Our starting design is a 63-residue minibinder, and it sits against a MerR-family DNA-binding transcriptional regulator from Bacillota.

The target sequence: MHDTIAQASKKTGISIHTLRYYDREGLLPFIERSANGNRLFNETDYEWITVLQCLKNTGMPLKQIRTYMDWCMQGDATLKKRLALFQAQKNVIEGQLKELENYQRIVEYKINYLKGRINGTEVKSLSRF

The starting binder: MKTKEQKFNLAFELFNDLRFFLVIEGVSPEDIEKYYERFVSEFFKGNKQDIKEYKEFVKKKAQ

Folding the sequences together gives this model.
Amino acid sequence: MHDTIAQASKKTGISIHTLRYYDREGLLPFIERSANGNRLFNETDYEWITVLQCLKNTGMPLKQIRTYMDWCMQGDATLKKRLALFQAQKNVIEGQLKELENYQRIVEYKINYLKGRINGTEVKSLSRF
Amino acid sequence: MKTKEQKFNLAFELFNDLRFFLVIEGVSPEDIEKYYERFVSEFFKGNKQDIKEYKEFVKKKAQ
Repeated sequence: MHDTIAQASKKTGISIHTLRYYDREGLLPFIERSANGNRLFNETDYEWITVLQCLKNTGMPLKQIRTYMDWCMQGDATLKKRLALFQAQKNVIEGQLKELENYQRIVEYKINYLKGRINGTEVKSLSRF
Repeated sequence: MKTKEQKFNLAFELFNDLRFFLVIEGVSPEDIEKYYERFVSEFFKGNKQDIKEYKEFVKKKAQ
């Protein structure tokens, strides 16, 4: 059970160019090649791509994800480094949550303002945003 | 070129991540064990010697 890069692109929704880039940067550690040099994707590669995408979506740069993989390969000696990495990433995510909360307040203001205009009641208190 | 130990360490961490996702989704411990056996088989391409050595590697980590 193995797929071409074109099939992998369709399954993951990730462009062929991006999958090649991931492989070139060492981010696809399990990828194999056919006798003709073509990349072959199996289920383990897709499971890793899922993990890779989760880390990327937390805002972790690809270079940092590559470093994390090297630390994993080194075994338990790197546990404190990996902990520090995720403690830092937690702080990044907490900052993003606060920012989204501010955007939510702006959207709620606009909703209330428009409801007031529709019902003939004006709401002016936050117009200076 | 990855060493056998590097591949074992990476496989171990990958499944720990996958187990976490399965637990969050409410998958039973029995079904998680079935996923583990499938994962190990796929990761080592059904190579019985590599699978045996990997399982011993994991046991040593628990000791």

The binder's first helix lays L10, L14 and F21 against target residues including F30, W48 and C54, while its N9 and E13 reach the target's M73 and R82. The second helix meets the target around E43 and T44, and the third offers K61 to the target's D76. Every structure and outcome here comes from computation, not from experiment.

## Design 1: position 9

We begin with N to M at position 9. This first-helix asparagine hydrogen-bonds to the backbone of target M73 and touches G75. With the mutation introduced, predicted affinity falls sharply. The complex can no longer be modelled reliably, perhaps because methionine cannot supply that hydrogen bond.

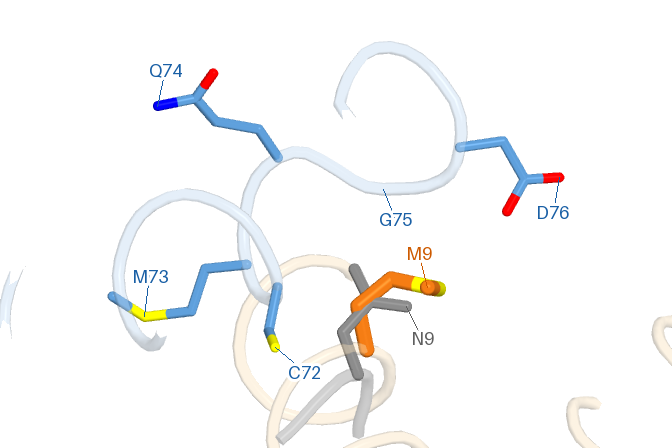
N to M at position 9 near target M73 and G75, with the old side chain gray, the new one orange and target residues blue. Each close-up shows one of several predicted models, with close polar atoms joined by dashes; a bond that most other predictions lack is treated as absent in the text.

## Design 2: positions 9, 13 and 38

Next come N to R at position 9, E to T at 13 and R to L at 38. Binder N9 bonds to target M73, E13 forms a salt bridge with target R82, and R38 has no lasting partner. As a result, much predicted affinity is lost. No dependable pose emerges. Two polar links are disturbed together, so we cannot apportion blame.

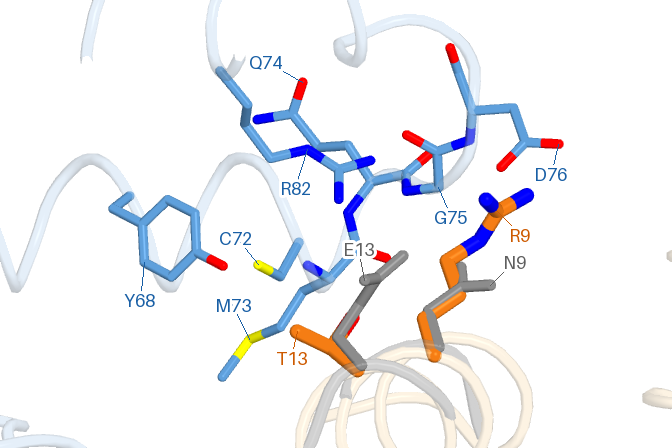
N to R at position 9 and E to T at 13, overlaid on the earlier pose near target M73 and R82.

## Design 3: position 42

Take E to N at position 42, where the second helix touches target E43. Here predicted binding improves, and this becomes the running best. The asparagine hydrogen-bonds to target T44, while contacts elsewhere reshuffle. Removing a negative charge beside the target's glutamate probably helps too.

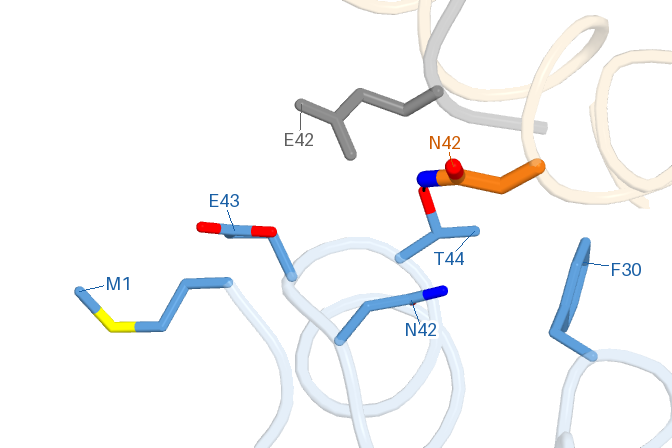
E to N at position 42, beside target E43 and T44.

## Design 4: position 13

Now E to Y at position 13, replacing the glutamate that touches target C72 and pairs with R82. The change hurts predicted binding. Tyrosine lies against target C72, L79 and R82 and hydrogen-bonds to D76, but these contacts apparently do not repay the lost salt bridge.

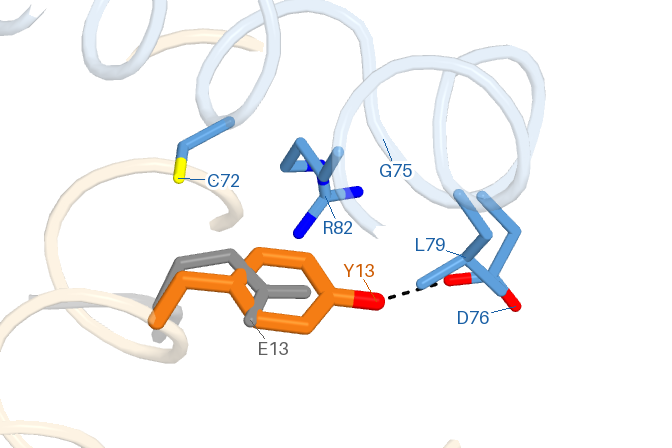
E to Y at position 13, among target C72, D76, L79 and R82.

## Design 5: position 14

Consider L to K at position 14, a first-helix leucine resting on target F30 and W48. Were the binder to take this on, we would expect a large loss of binding. Its placement becomes uncertain, plausibly because burying a charge against aromatic rings is costly.

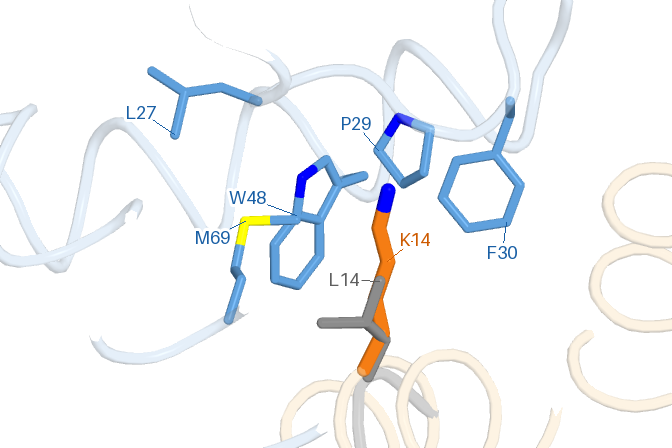
L to K at position 14, overlaid on the earlier pose near target F30 and W48.

## Design 6: positions 6, 10 and 35

We combine Q to E at position 6, L to I at 10 and Y to I at 35. Binder Q6 touches target M73, L10 touches M69 and M73, and Y35 lies against E47. With all three present, the predicted hold loosens. Binder E6 keeps its contact and I10 reaches target F30, W48 and M73, but I35 lets go, and binder N42 loses its bond to target T44. The weakened second-helix contacts may explain it.

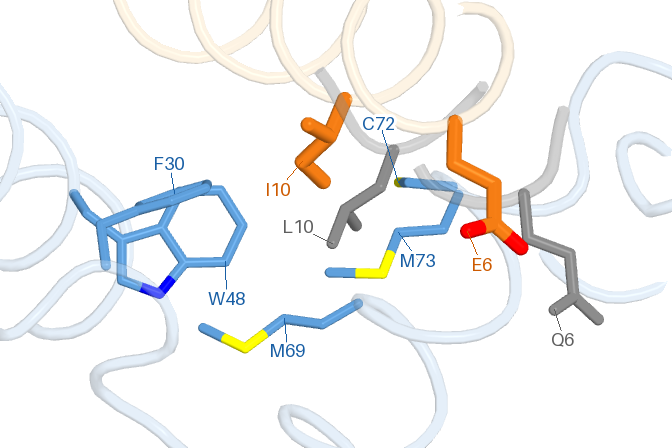
L to I at position 10 and Q to E at 6, near target F30, W48 and M73.

## Design 7: positions 2 and 62

At the chain's ends, we have K to Y at position 2 and A to N at 62. The lysine only grazes target M73, and the alanine has no regular contact. With these introduced, predicted affinity rises, and both join the running best. The tyrosine settles against target P29 and M73, nonpolar neighbours that suit a ring. It is the likelier contributor, since binder N62 stays clear, though neither is tested alone.

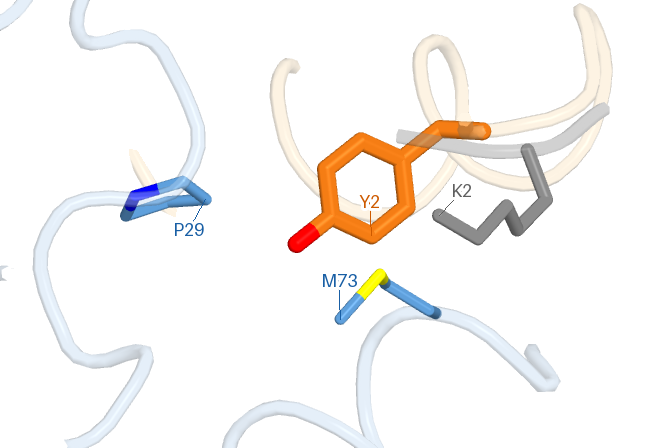
K to Y at position 2 near target P29 and M73, with the old binder overlaid on the new pose.

## Design 8: positions 6, 9 and 17

Here are Q to E at position 6, N to F at 9 and D to A at 17. Binder Q6 and N9 meet target M73, and D17 touches V51. Together they cost a great deal of predicted affinity. Positions 6 and 17 keep their partners, while the phenylalanine covers target M73, Q74 and G75 without the backbone hydrogen bond. That missing bond is a suspect, consistent with our other replacements of N9.

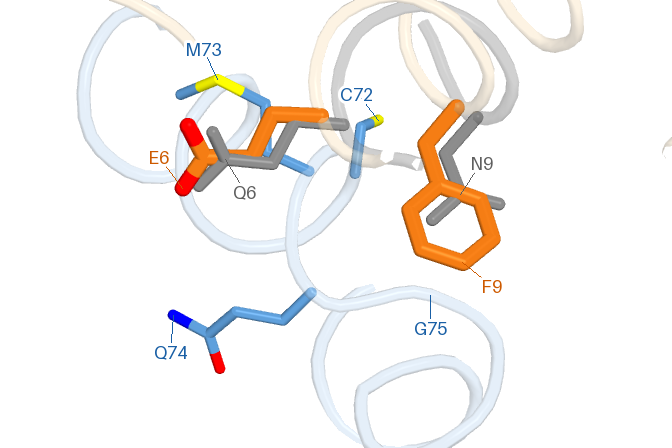
N to F at position 9 and Q to E at 6, beside target M73, Q74 and G75.

## Design 9: positions 10, 35 and 45

Now take L to F at position 10, Y to H at 35 and K to R at 45. Binder L10 touches target P29, F30 and M73, Y35 hydrogen-bonds to E47, and the loop residue K45 pairs with E32. Predicted binding improves, so all three enter the running best.

The phenylalanine extends the leucine's reach to target W48 and M69, seemingly filling this hydrophobic patch better. The arginine keeps the salt bridge and adds a hydrogen bond to the backbone of target F30, while the histidine finds no stable partner. Either gain could be responsible.

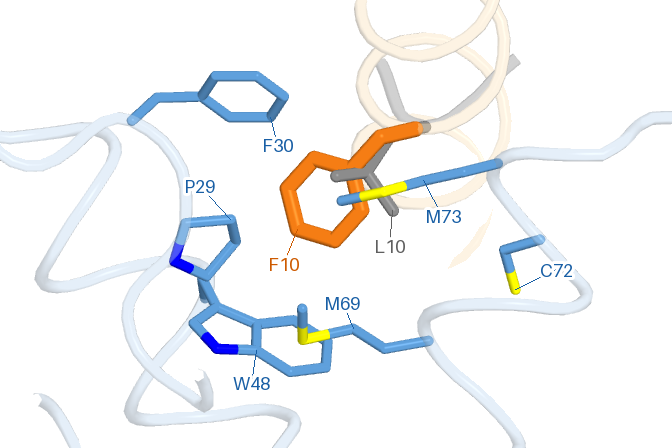
L to F at position 10, among target P29, F30, W48, M69 and M73.

## Design 10: positions 14, 21 and 22

Along the first helix come L to F at position 14, F to M at 21 and L to M at 22. Binder L14 touches target W48, F21 touches C54, and L22 has no lasting contact. The combination is about neutral for predicted binding, and the running best stands. The new F14 spreads across target T44, E47, W48 and V51, but M21 merely brushes the surface and M22 stays away. A gain and a loss may be cancelling.

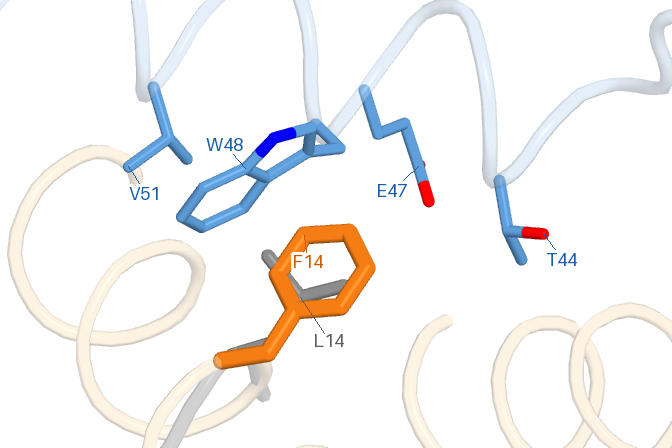
L to F at position 14, against target T44, E47, W48 and V51.

## Design 11: positions 14, 27 and 36

This design pairs L to F at position 14 with V to A at 27 and Y to F at 36. The leucine rests on target W48, and the other two make no regular contact. Were the binder to adopt these, we would expect better binding, and all three pass into the running best. Binder F14 again spans target T44, E47, W48 and V51, now with F21 retained. Its broader packing is the likely benefit, although A27 and F36, still off the interface, could act through the fold.

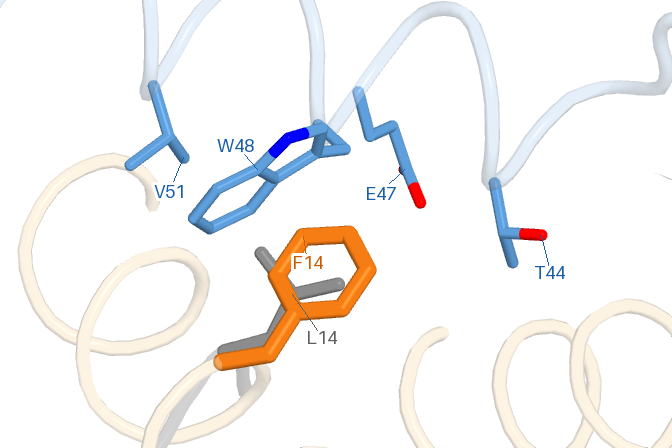
L to F at position 14, beside target T44, E47, W48 and V51.

## Design 12: positions 42 and 43

Next are N to H at position 42 and F to T at 43. Binder N42 hydrogen-bonds to target E43 and the target's own N42, while F43 lies against F30 and T44. With this pair present, the modelled grip loosens. Histidine gives up the bond to target E43. Threonine keeps both neighbours and hydrogen-bonds to T44, but its smaller surface may be a poor substitute for a ring.

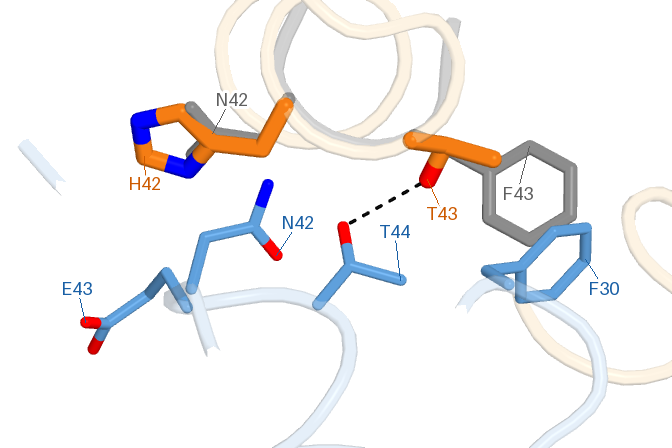
N to H at position 42 and F to T at 43, near target F30, E43 and T44.

## Design 13: positions 13 and 14

We turn to E to Q at position 13 and F to H at 14, the residues facing target R82 and the W48 patch. With these introduced, predicted affinity falls steeply. Glutamine trades the salt bridge for a hydrogen bond. Histidine bonds to the backbone of target T44 and W48 but loses V51. Both weaker charge pairing and poorer hydrophobic packing could contribute.

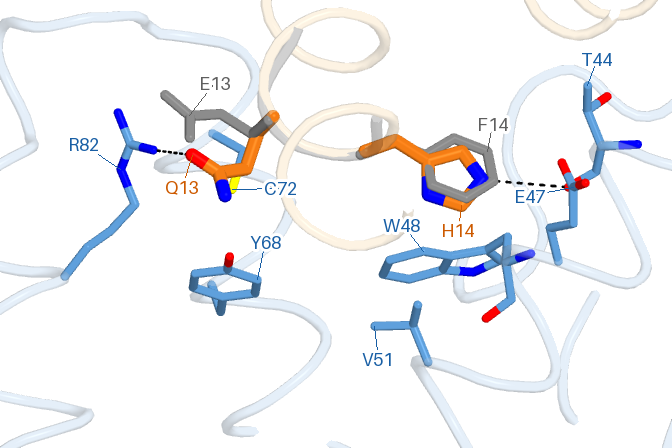
F to H at position 14 and E to Q at 13, near target T44, W48, V51 and R82.

## Design 14: positions 14 and 61

Here F to H at position 14 accompanies K to I at 61. The phenylalanine covers the W48 patch, and the lysine pairs with target D76. As a result, predicted affinity is heavily reduced. Histidine bonds to the backbone of target W48 but leaves T44 and V51, and isoleucine abandons D76. A polar residue again seems ill suited to position 14, though the broken salt bridge confounds that reading.

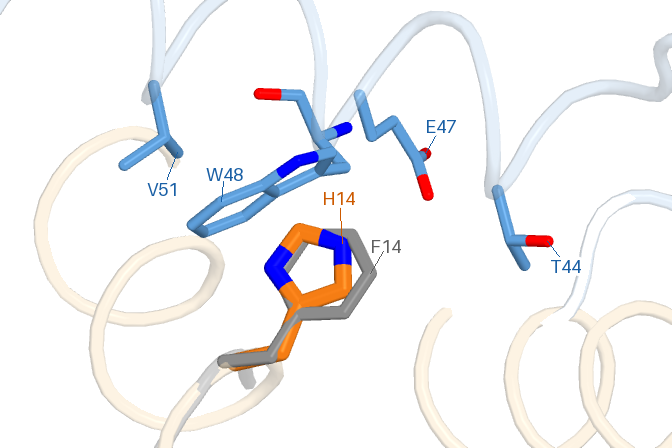
F to H at position 14, near target T44, E47, W48 and V51.

## Design 15: positions 42 and 61

Consider N to K at position 42 with K to Y at 61. The asparagine engages target N42, E43 and T44, and the lysine bridges to D76. Here predicted binding worsens greatly. The new lysine hardly reaches its neighbours, and tyrosine offers D76 a hydrogen bond without a charge. Either loss could matter.

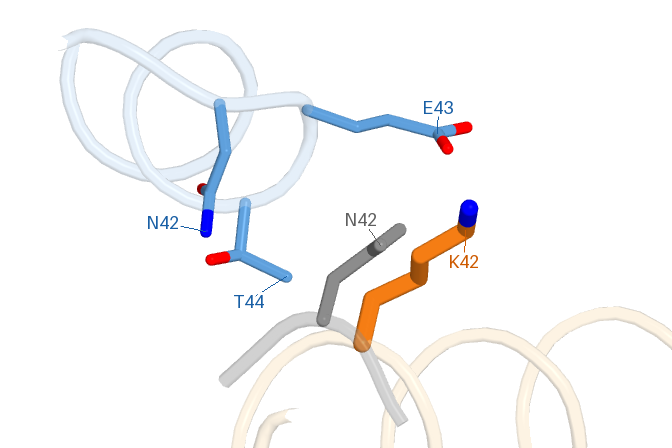
N to K at position 42, near target N42, E43 and T44.

## Design 16: positions 13 and 39

Now E to D at position 13 joins F to Y at 39. Binder E13 pairs with target R82, and F39, in the second helix, touches T44. The changes hurt predicted binding badly. Aspartate keeps the salt bridge, so charge alone cannot explain this. Tyrosine shifts to target E47, and binder H35 loses its bond there, suggesting a disturbed second helix. The shorter acid may also fit less well.

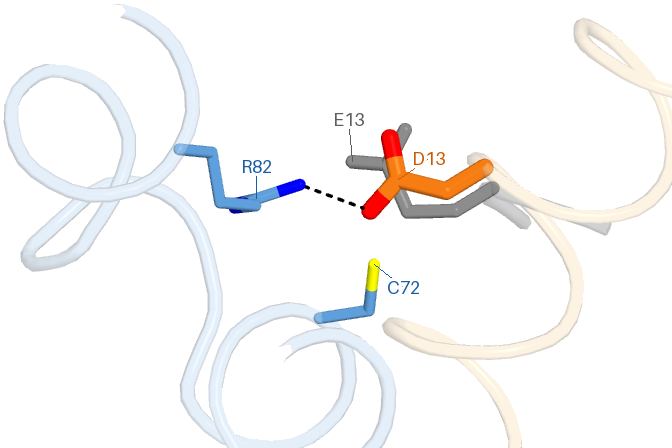
E to D at position 13, beside target C72 and R82.

## Design 17: positions 13 and 39

Take E to S at position 13 with F to H at 39, again replacing the partners of target R82 and T44. Were the binder to accept these, we would expect a large loss of binding. Serine hydrogen-bonds to R82 without a salt bridge, while histidine moves to target E47, and binder H35 again loses its bond. Either mutation may be at fault.

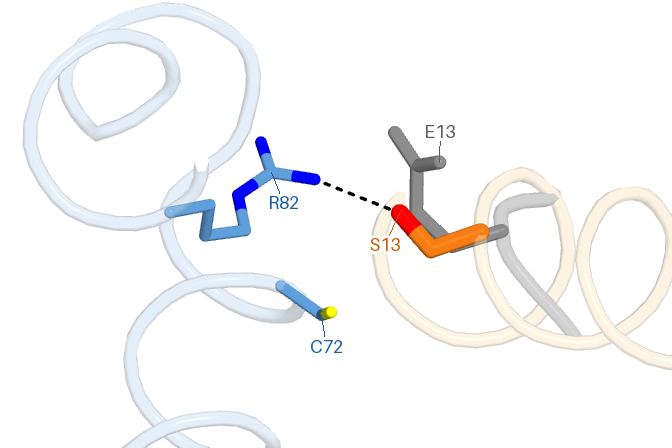
E to S at position 13, beside target C72 and R82.

## What the target wants

The overall best is design 11, with a confidently modelled interface and far stronger predicted binding than the start.

Its sequence: MYTKEQKFNFAFEFFNDLRFFLVIEGASPEDIEKHFERFVSNFFRGNKQDIKEYKEFVKKKNQ

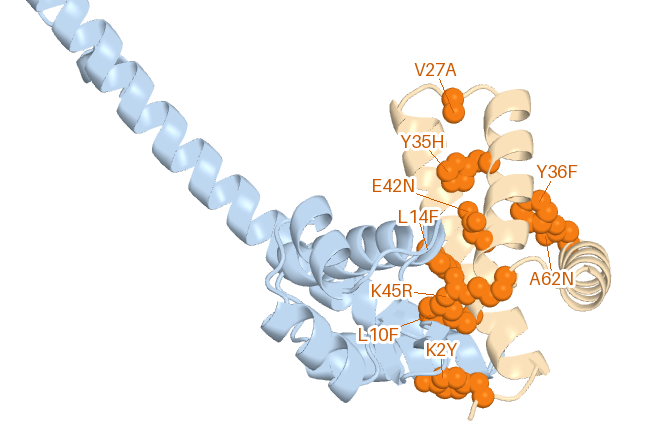
The final complex, with the target pale blue, the binder pale orange and side chains that differ from the start as orange spheres.

The predictions favor an aromatic centre: phenylalanines at binder positions 10 and 14, covering the target's hydrophobic surface around F30, W48, V51 and M73. Binder Y2, F21, F39 and F43 extend that packing, although the evidence for all these rings comes from combined mutations.

Around them, the predictions favor well-placed polar partners. The single mutations support asparagine at 9 for the backbone of target M73, glutamate at 13 for R82, and asparagine at 42 beside E43 and T44. Less directly, the designs support arginine at 45 for target E32 and lysine at 61 for D76.

They argue against charged or polar residues at 14, polar rings at 39, an acid at 42, and trading the polar links at 9 and 13 for extra bulk.